Engineer: How does an antibody grip a site where charged side chains, hydrophobic groups and exposed backbone lie side by side? The target is a PepSY domain-containing protein from Rhodobacterales, and the binder is an Fv.

Target: MRLVTLMLAIPALASPAVAHDRCTVPQDQRRPANELRAELKAKGWTVGKIELEEGCYEVRGEDQTGLSVEVLFDPASFQEIGRDD

Starting binder: VH: QVQLVQSGAEVKKPGSSVKVSCKASGGTFGKYSSSWVRQAPGQGLEWMGGITTDVEDENYAQKFQGRVTITADESSAYMELSSLRSEDTAVYYCATSPGGIAPGMLIYWGQGTLVTVSS VL: DIQMTQSPSTLSASVGDRVTITCRASQNSRDSLAWYQQKPGKAPNLLIYKMKNTHTGVPSRFSGSGSGTEFTLTISSLQPDDLATYYCQQYEFTVTFGQGTKVEVK

The two are predicted to dock like this:
């Protein structure tokens, strides 16, 4: 089979990586974000807004030490997925 | 593009509750964050709380925690304030933050609802 | 909650004057700062969002600036239609308004 160099249908491979969600929990399986807010407040966070970002719950706030944070959580397990500090 | 129409003025007695409604045309509260802001006569703007319906989240200013309940469906938002006192006399506004972003910049405002609390 | 302190509370100015209103946050609000204009008997109107972006239809004489904890609304040449009360608002966490600045004719 000859290399598909000029067919280059392969250059379209980048499409699946565009806007890839880091969380894939279906909407009807997500826990209410109010439950996440309550858990973080119990840990001493000052919790601001919670939004959907890449299918995850993005929380902006201050952690228990007062550090400003933007953290992604899984909307079902509430496990931390990632941070933007 | 979005119009918010609020329920009419109300006169309430101390100790009672009031529920103000806000109906959206041309848009929905399902994807929008909505806020409630009040203004007592001659006073400044005071945020009471807001709701982001698609993630089932609501947040309240500390001053109103325990007295205010904010709810919404696709076309309407509601604010209920209990244990009314004379200092709760104010104009109550609903307002929206489009695009599913936090209840931040308030672009579309209702016309306001005067709530008067007097014996 | 972040506390917002506006100054001055009242400002007297003449048509054509440059007007500056300052808002100070008790904590870093990044650029999550808006300015509103309110005329008597009306709902507020958004002027500036994200610290410096003018909302659609706002005259170019309105501008916003600042950083983190100190924010400024400037009206480069005051017009009669600009006589109103102005509010800053942070929305980094919850929402907090400044107490307002009433702009009056000198």
């Amino acid at each position: 089979m000859r290399l598909v160099t000029l067919m280059l249908a392969i250059p379209a491979l980048a499409s699946p990586a565009v806007a890839h969600d880091r969380c894939t929990v279906p909407q009807d399986q997500r826990r209410p974000a109010n439950e996440l807010r309550a858990e973080l407040k119990a840990k001493g966070w000052t919790v601001g807004k919670i939004e959907l970002e890449e299918g995850c719950y993005e929380v902006r706030g201050e952690d228990q030490t007062g550090l400003s944070v933007e953290v992604l959580f899984d909307p079902a397990s509430f496990q931390e997925i990632g941070r933007d500090d | 593009q979005v119009q918010l129409v609020q329920s009419g003025a109300e006169v309430k007695k101390p100790g009672s509750s009031v529920k103000v409604s806000c109906k959206a045309s041309g848009g929905t509260f399902g994807k929008y964050s909505s806020s409630w802001v009040r203004q007592a006569p001659g006073q400044g703007l005071e945020w009471m709380g807001g709701i982001t319906t698609d993630v089932e989240d609501e947040n309240y200013a500390q001053k109103f925690q325990g007295r205010v309940t904010i709810t919404a469906d696709e076309s309407s938002a509601y604010m209920e304030l209990s244990s009314l006192r004379s200092e709760d006399t104010a104009v109550y506004y609903c307002a929206t933050s489009p695009g599913g972003i936090a209840p931040g910049m308030l672009i579309y405002w209702g016309q306001g609802t005067l709530v008067t609390v007097s014996s | 909650d972040i506390q917002m302190t506006q100054s001055p509370s009242t400002l007297s100015a003449s048509v054509g004057d440059r007007v500056t209103i300052t808002c100070r946050a008790s904590q870093n609000s990044r650029d999550s700062l808006a300015w509103y204009q309110q005329k008597p008997g009306k709902a507020p109107n958004l002027l500036i969002y994200k610290m410096k972006n003018t909302h659609t239809g706002v005259p170019s004489r309105f501008s916003g600036s600042g950083s983190g904890t100190e924010f400024t609304l400037t009206i480069s040449s005051l017009q009669p239609d600009d006589l109103a009360t102005y509010y800053c608002q942070q929305y980094e966490f919850t929402v907090t308004f400044g107490q307002g600045t009433k702009v009056e004719v000198k």

Analyst: The structures and binding effects are all computed estimates that experiments would have to confirm. Numbering is sequential along each chain. Binder residues carry HC or LC, for heavy or light chain; the rest are the target's.

Engineer: HC V55 shares a backbone hydrogen bond with target A33 and rests against A33, L52 and Y57. Is V to K at position 55 an upgrade?

Analyst: No, a large predicted downgrade. No reliable pose emerges, but burying a charge in this hydrophobic patch is probably costly.

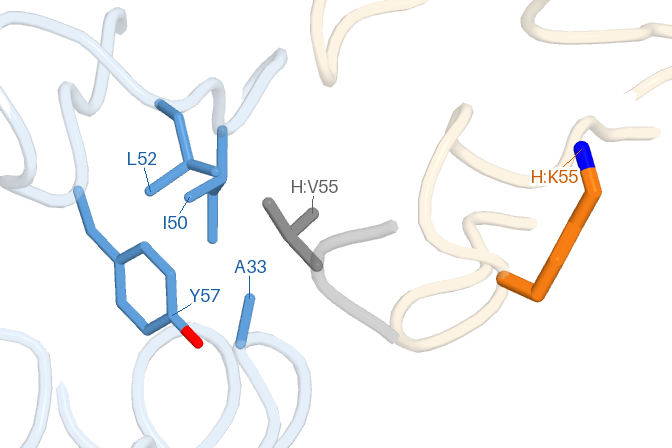
HC V to K at position 55, overlaid on the parent pose, with the old side chain gray, the new orange, and target A33, L52 and Y57 blue. Here and below, any dashes link polar atoms that lie close in one sampled model; the text follows the consensus of the predictions, so the two can differ.

Engineer: HC D57 touches A33 and I50 and forms a salt bridge with R37. Explain what D to Y at position 57 does.

Analyst: It impairs predicted binding. The pose is uncertain, though tyrosine cannot supply the charge that pairs with R37.

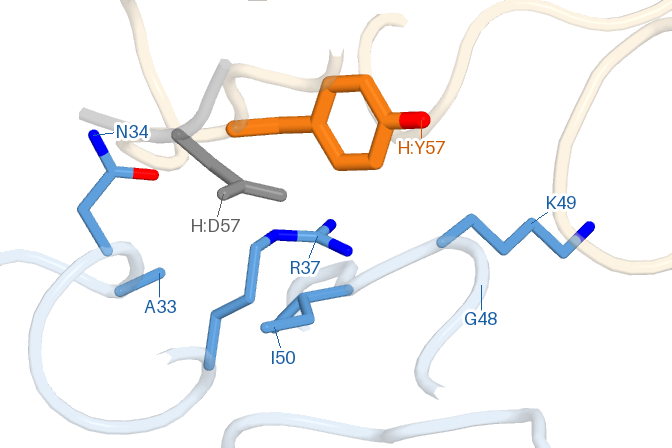
HC D to Y at position 57, overlaid on the parent pose near target R37 and I50.

Engineer: HC E56 touches P32 and bonds backbone to backbone with N34. Could E to R at position 56 boost affinity?

Analyst: Yes, a boost is predicted, and this mutant becomes the parent sequence. Arginine keeps both contacts and adds a hydrogen bond to the R30 backbone, which may help.

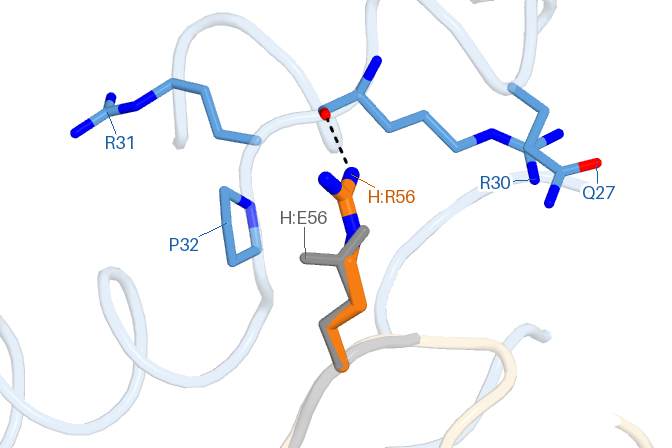
HC E to R at position 56, near target R30 and P32.

Engineer: HC V55 still lies against A33, L52 and Y57. Would V to I at position 55 be a step backward?

Analyst: No, a predicted step forward, giving the new parent sequence. Isoleucine keeps the backbone bond and contacts A33, I50 and Y57; its extra carbon probably fills the patch better.

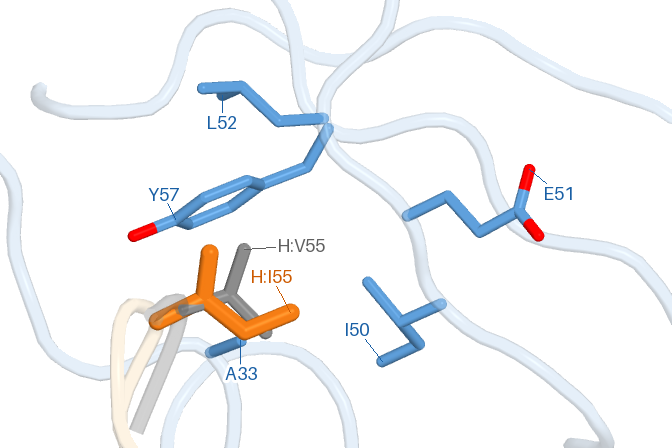
HC V to I at position 55, near target A33, I50 and Y57.

Engineer: HC L106 has no lasting target contact. Does binding get worse or better with L to M at position 106?

Analyst: Most likely neither, by the predictions, so leucine stays. Methionine also fails to engage the target.

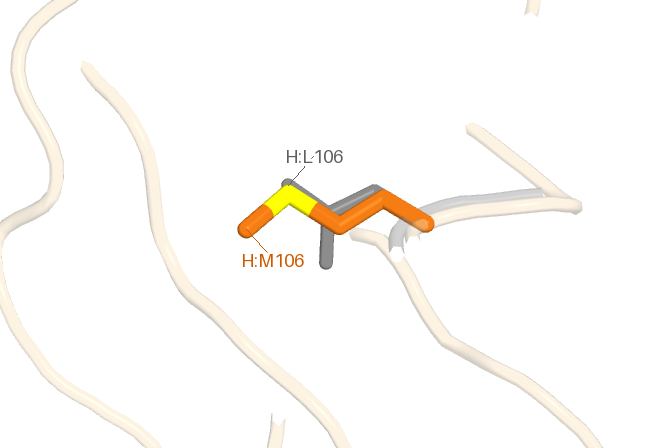
HC L to M at position 106, with no target residue nearby.

Engineer: HC I55 nestles against A33, I50 and Y57. Is I to A at position 55 an upgrade?

Analyst: No, a steep computed downgrade. There is no dependable pose, but alanine is presumably too small to cover the patch.

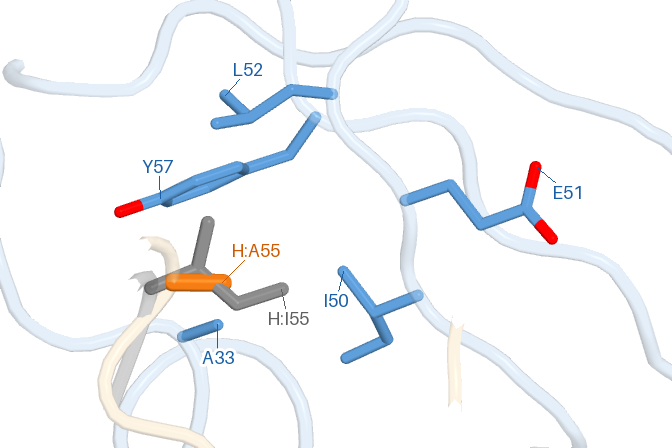
HC I to A at position 55, near target A33, I50 and Y57.

Engineer: HC R56 touches P32 and bonds to the R30 and N34 backbones. Explain what R to P at position 56 does.

Analyst: It severely impairs modelled binding. Proline touches P32 and makes backbone bonds with A33 and N34, but loses R30. Glutamate lacks that bond too, so ring rigidity may be the larger problem.

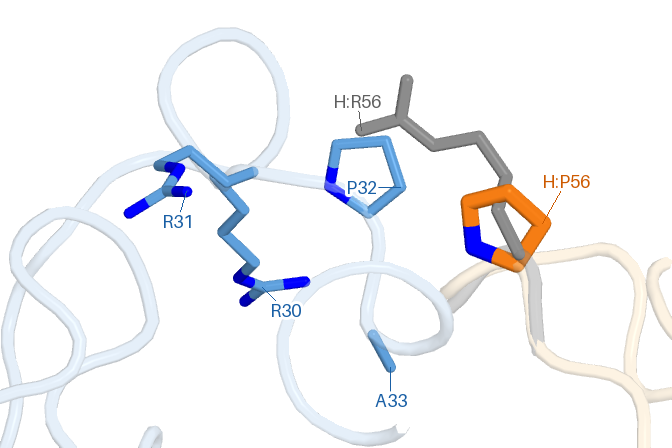
HC R to P at position 56, near target R30, P32 and A33.

Engineer: LC F93 leans on R60 and shares a backbone bond with K49. Could F to Q at position 93 boost affinity?

Analyst: No, predicted binding stays level, and phenylalanine remains. Glutamine keeps both contacts and adds G61, suggesting the ring is dispensable.

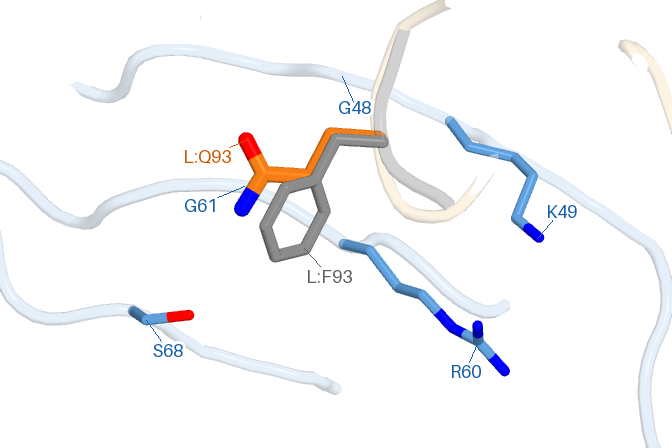
LC F to Q at position 93, near target K49, R60 and G61.

Engineer: HC N59 hydrogen-bonds to R37 and the G48 backbone. Would N to E at position 59 be a step backward?

Analyst: No, the prediction is more like standing still, so asparagine stays. Glutamate touches R37 and forms a salt bridge with K49, but both hydrogen bonds go, as does HC E58's bond to R37. LC F93 trades K49 and R60 for T46, V47 and G48. Gains and losses plausibly cancel.

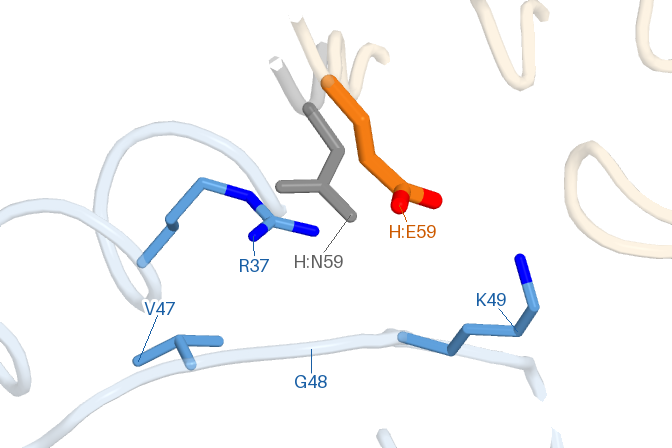
HC N to E at position 59, near target R37, G48 and K49.

Engineer: HC I55 contacts A33, I50 and Y57; LC F93 contacts K49 and R60. Is binding worse or better with HC I to V at position 55 plus LC F to Y at position 93?

Analyst: Worse, the predictions say. Valine exchanges I50 for L52, while tyrosine leaves K49 and R60 for G48 and G61. Valine's earlier showing suggests it contributes, but tyrosine's share is unknown.

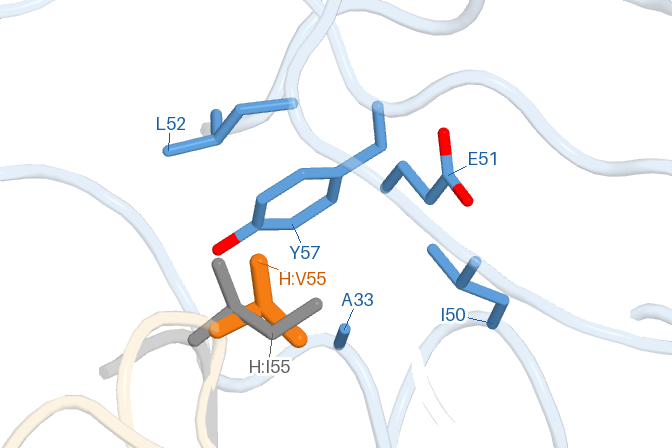
HC I to V at position 55, near target I50, L52 and Y57.

Engineer: LC E92 forms a salt bridge with R60. Is E to F at position 92 an upgrade?

Analyst: No, more of a predicted sidegrade, and it is not kept. Phenylalanine lies against R60 and E70 and bonds to R60 through its backbone, perhaps offsetting the lost bridge.

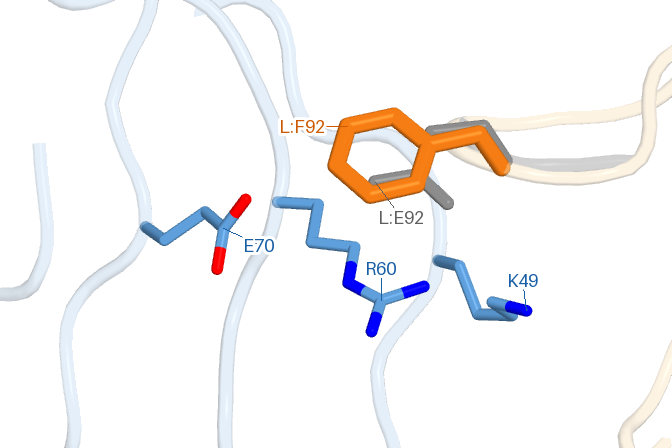
LC E to F at position 92, near target R60 and E70.

Engineer: HC I55 sits among A33, I50 and Y57. Explain what I to F at position 55 does.

Analyst: It greatly impairs predicted binding. Phenylalanine keeps those contacts and adds E51 and L52, so contacts alone don't explain this. The ring may fit poorly.

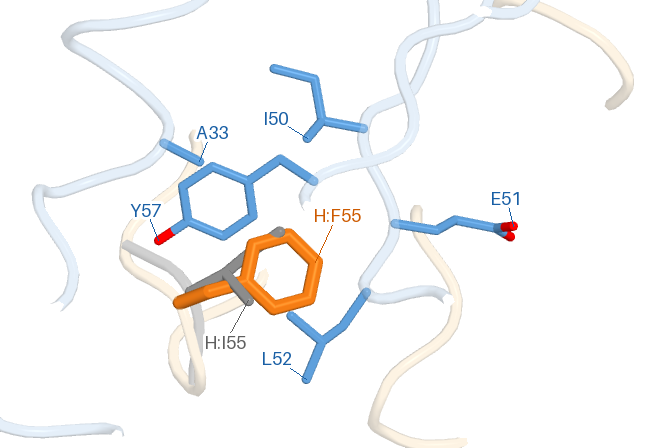
HC I to F at position 55, near target I50, E51, L52 and Y57.

Engineer: HC R56 engages R30, P32 and N34; LC F93 engages K49 and R60. Could HC R to Y at position 56 plus LC F to G at position 93 boost affinity?

Analyst: No, expected binding falls sharply. Tyrosine keeps P32 and N34 but loses R30, glycine only grazes G48 and K49, and LC Y91 loses its backbone bond to K49. Either replacement could be responsible.

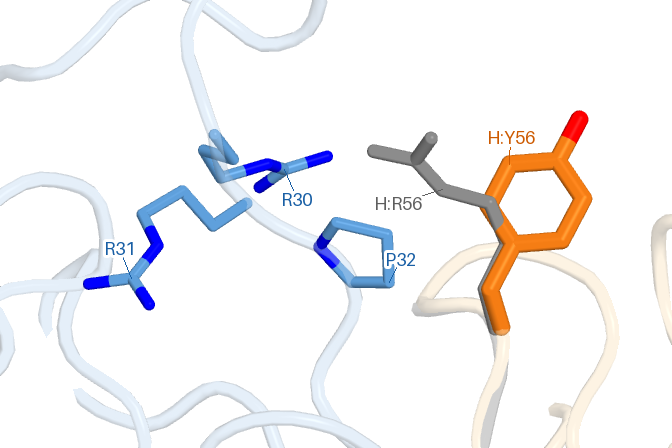
HC R to Y at position 56, near target R30 and P32.

Engineer: HC R56 reaches the R30 backbone. Would R to E at position 56 be a step backward?

Analyst: No, modelled binding stands still, and arginine stays. Glutamate retains P32 and N34 without the R30 bond. The contacts don't explain why arginine's earlier advantage disappears; it may depend on context.

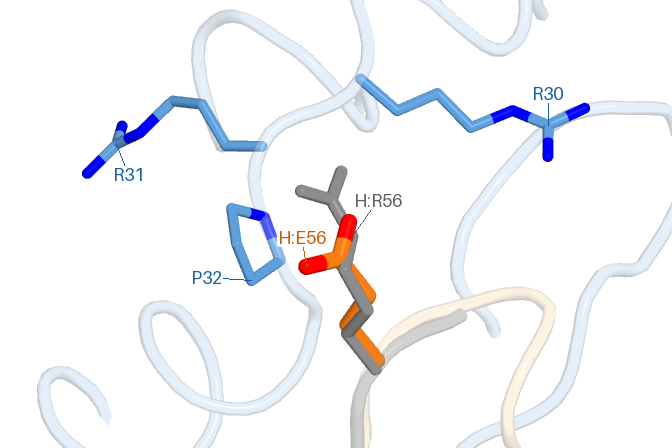
HC R to E at position 56, near target R30 and P32.

Engineer: HC D57 pairs with R37 and touches A33 and I50. Does binding get worse or better with D to T at position 57?

Analyst: Far worse, as modelled. Threonine hydrogen-bonds to N34 and the pose shifts: HC D54 gains R30 and L52, but HC I55 leaves I50, and backbone bonds to N34 and R37 break. The salt bridge probably anchors the loop.

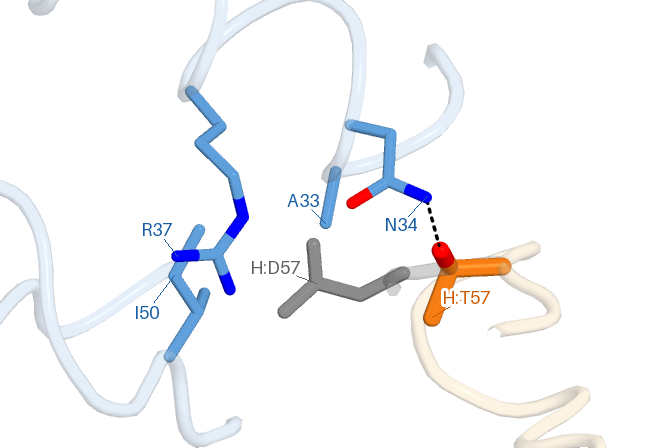
HC D to T at position 57, near target N34 and R37.

Engineer: HC E58 bonds through its backbone to N34 and R37; LC E92 pairs with R60. Is HC E to I at position 58 plus LC E to H at position 92 an upgrade?

Analyst: Yes, a predicted upgrade, and both enter the parent sequence. Isoleucine keeps the backbone bonds, while histidine hydrogen-bonds to R60 through side chain and backbone. Those bonds may help, but neither replacement can be credited alone.

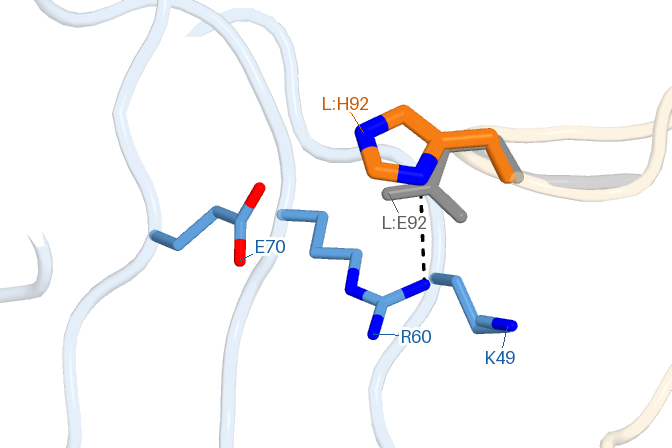
LC E to H at position 92, near target R60 and E70.

Engineer: HC I55 now touches A33, I50, L52 and Y57. Explain what I to Y at position 55 does.

Analyst: It strongly impairs computed binding. Tyrosine bonds to the I50 backbone and reaches E51, but packing against A33 disappears, and HC N59 loses G48. Again, a ring seems too bulky.

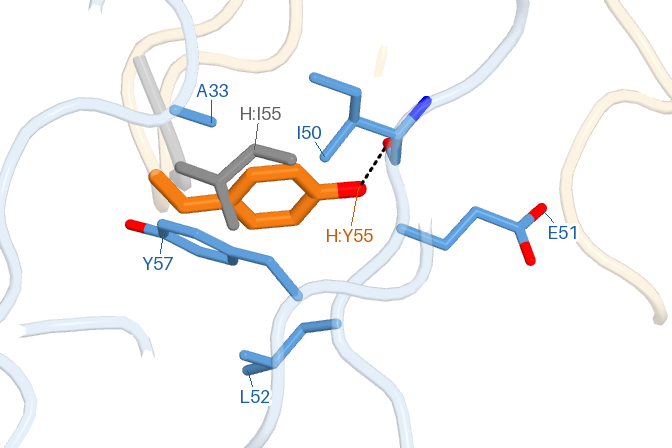
HC I to Y at position 55, near target A33, I50 and E51.

Engineer: HC S33 makes no persistent target contact. Could S to R at position 33 boost affinity?

Analyst: No, binding is expected to stay level, so serine remains. Arginine finds no steady partner either.

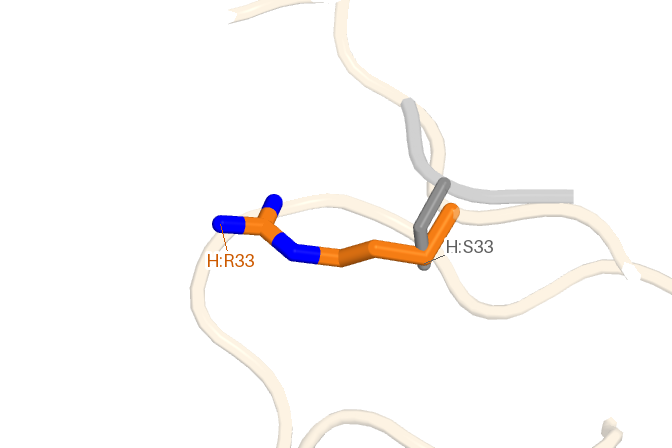
HC S to R at position 33, with no target residue nearby.

Engineer: Which design is best overall?

Analyst: The one combining HC I55, HC R56, HC I58 and LC H92. It is predicted to bind far better than the start, with a confidently modelled interface.

Final binder: VH: QVQLVQSGAEVKKPGSSVKVSCKASGGTFGKYSSSWVRQAPGQGLEWMGGITTDIRDINYAQKFQGRVTITADESSAYMELSSLRSEDTAVYYCATSPGGIAPGMLIYWGQGTLVTVSS VL: DIQMTQSPSTLSASVGDRVTITCRASQNSRDSLAWYQQKPGKAPNLLIYKMKNTHTGVPSRFSGSGSGTEFTLTISSLQPDDLATYYCQQYHFTVTFGQGTKVEVK

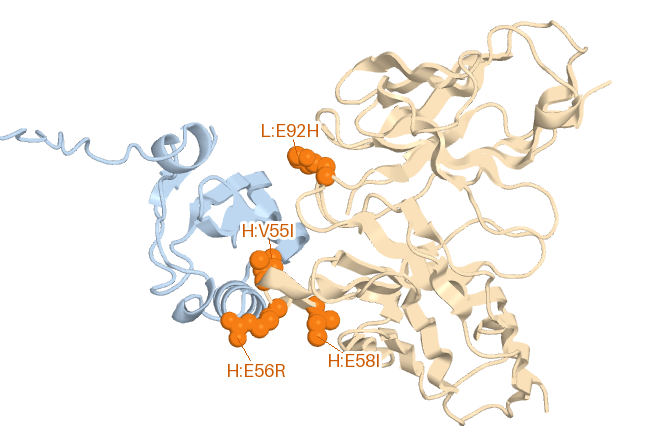
The final complex, with the target pale blue, the binder pale orange and replaced side chains as orange spheres.

Engineer: What does this target want from a binder?

Analyst: The predictions favor an interface carried by HC CDR-H2, with isoleucine at 55 against A33, I50, L52 and Y57, and aspartate at 57 paired with R37. Arginine suits HC 56, though its edge over glutamate is uncertain, and HC 58 binds through its backbone. LC CDR-L3 is more permissive around K49 and R60: phenylalanine or glutamine serves at 93, and glutamate or phenylalanine at 92, where histidine is favored in combination with HC I58.

The predictions argue against lysine, alanine or aromatic rings at HC 55, proline at HC 56, losing the acid at HC 57, and pairing HC Y56 with LC G93.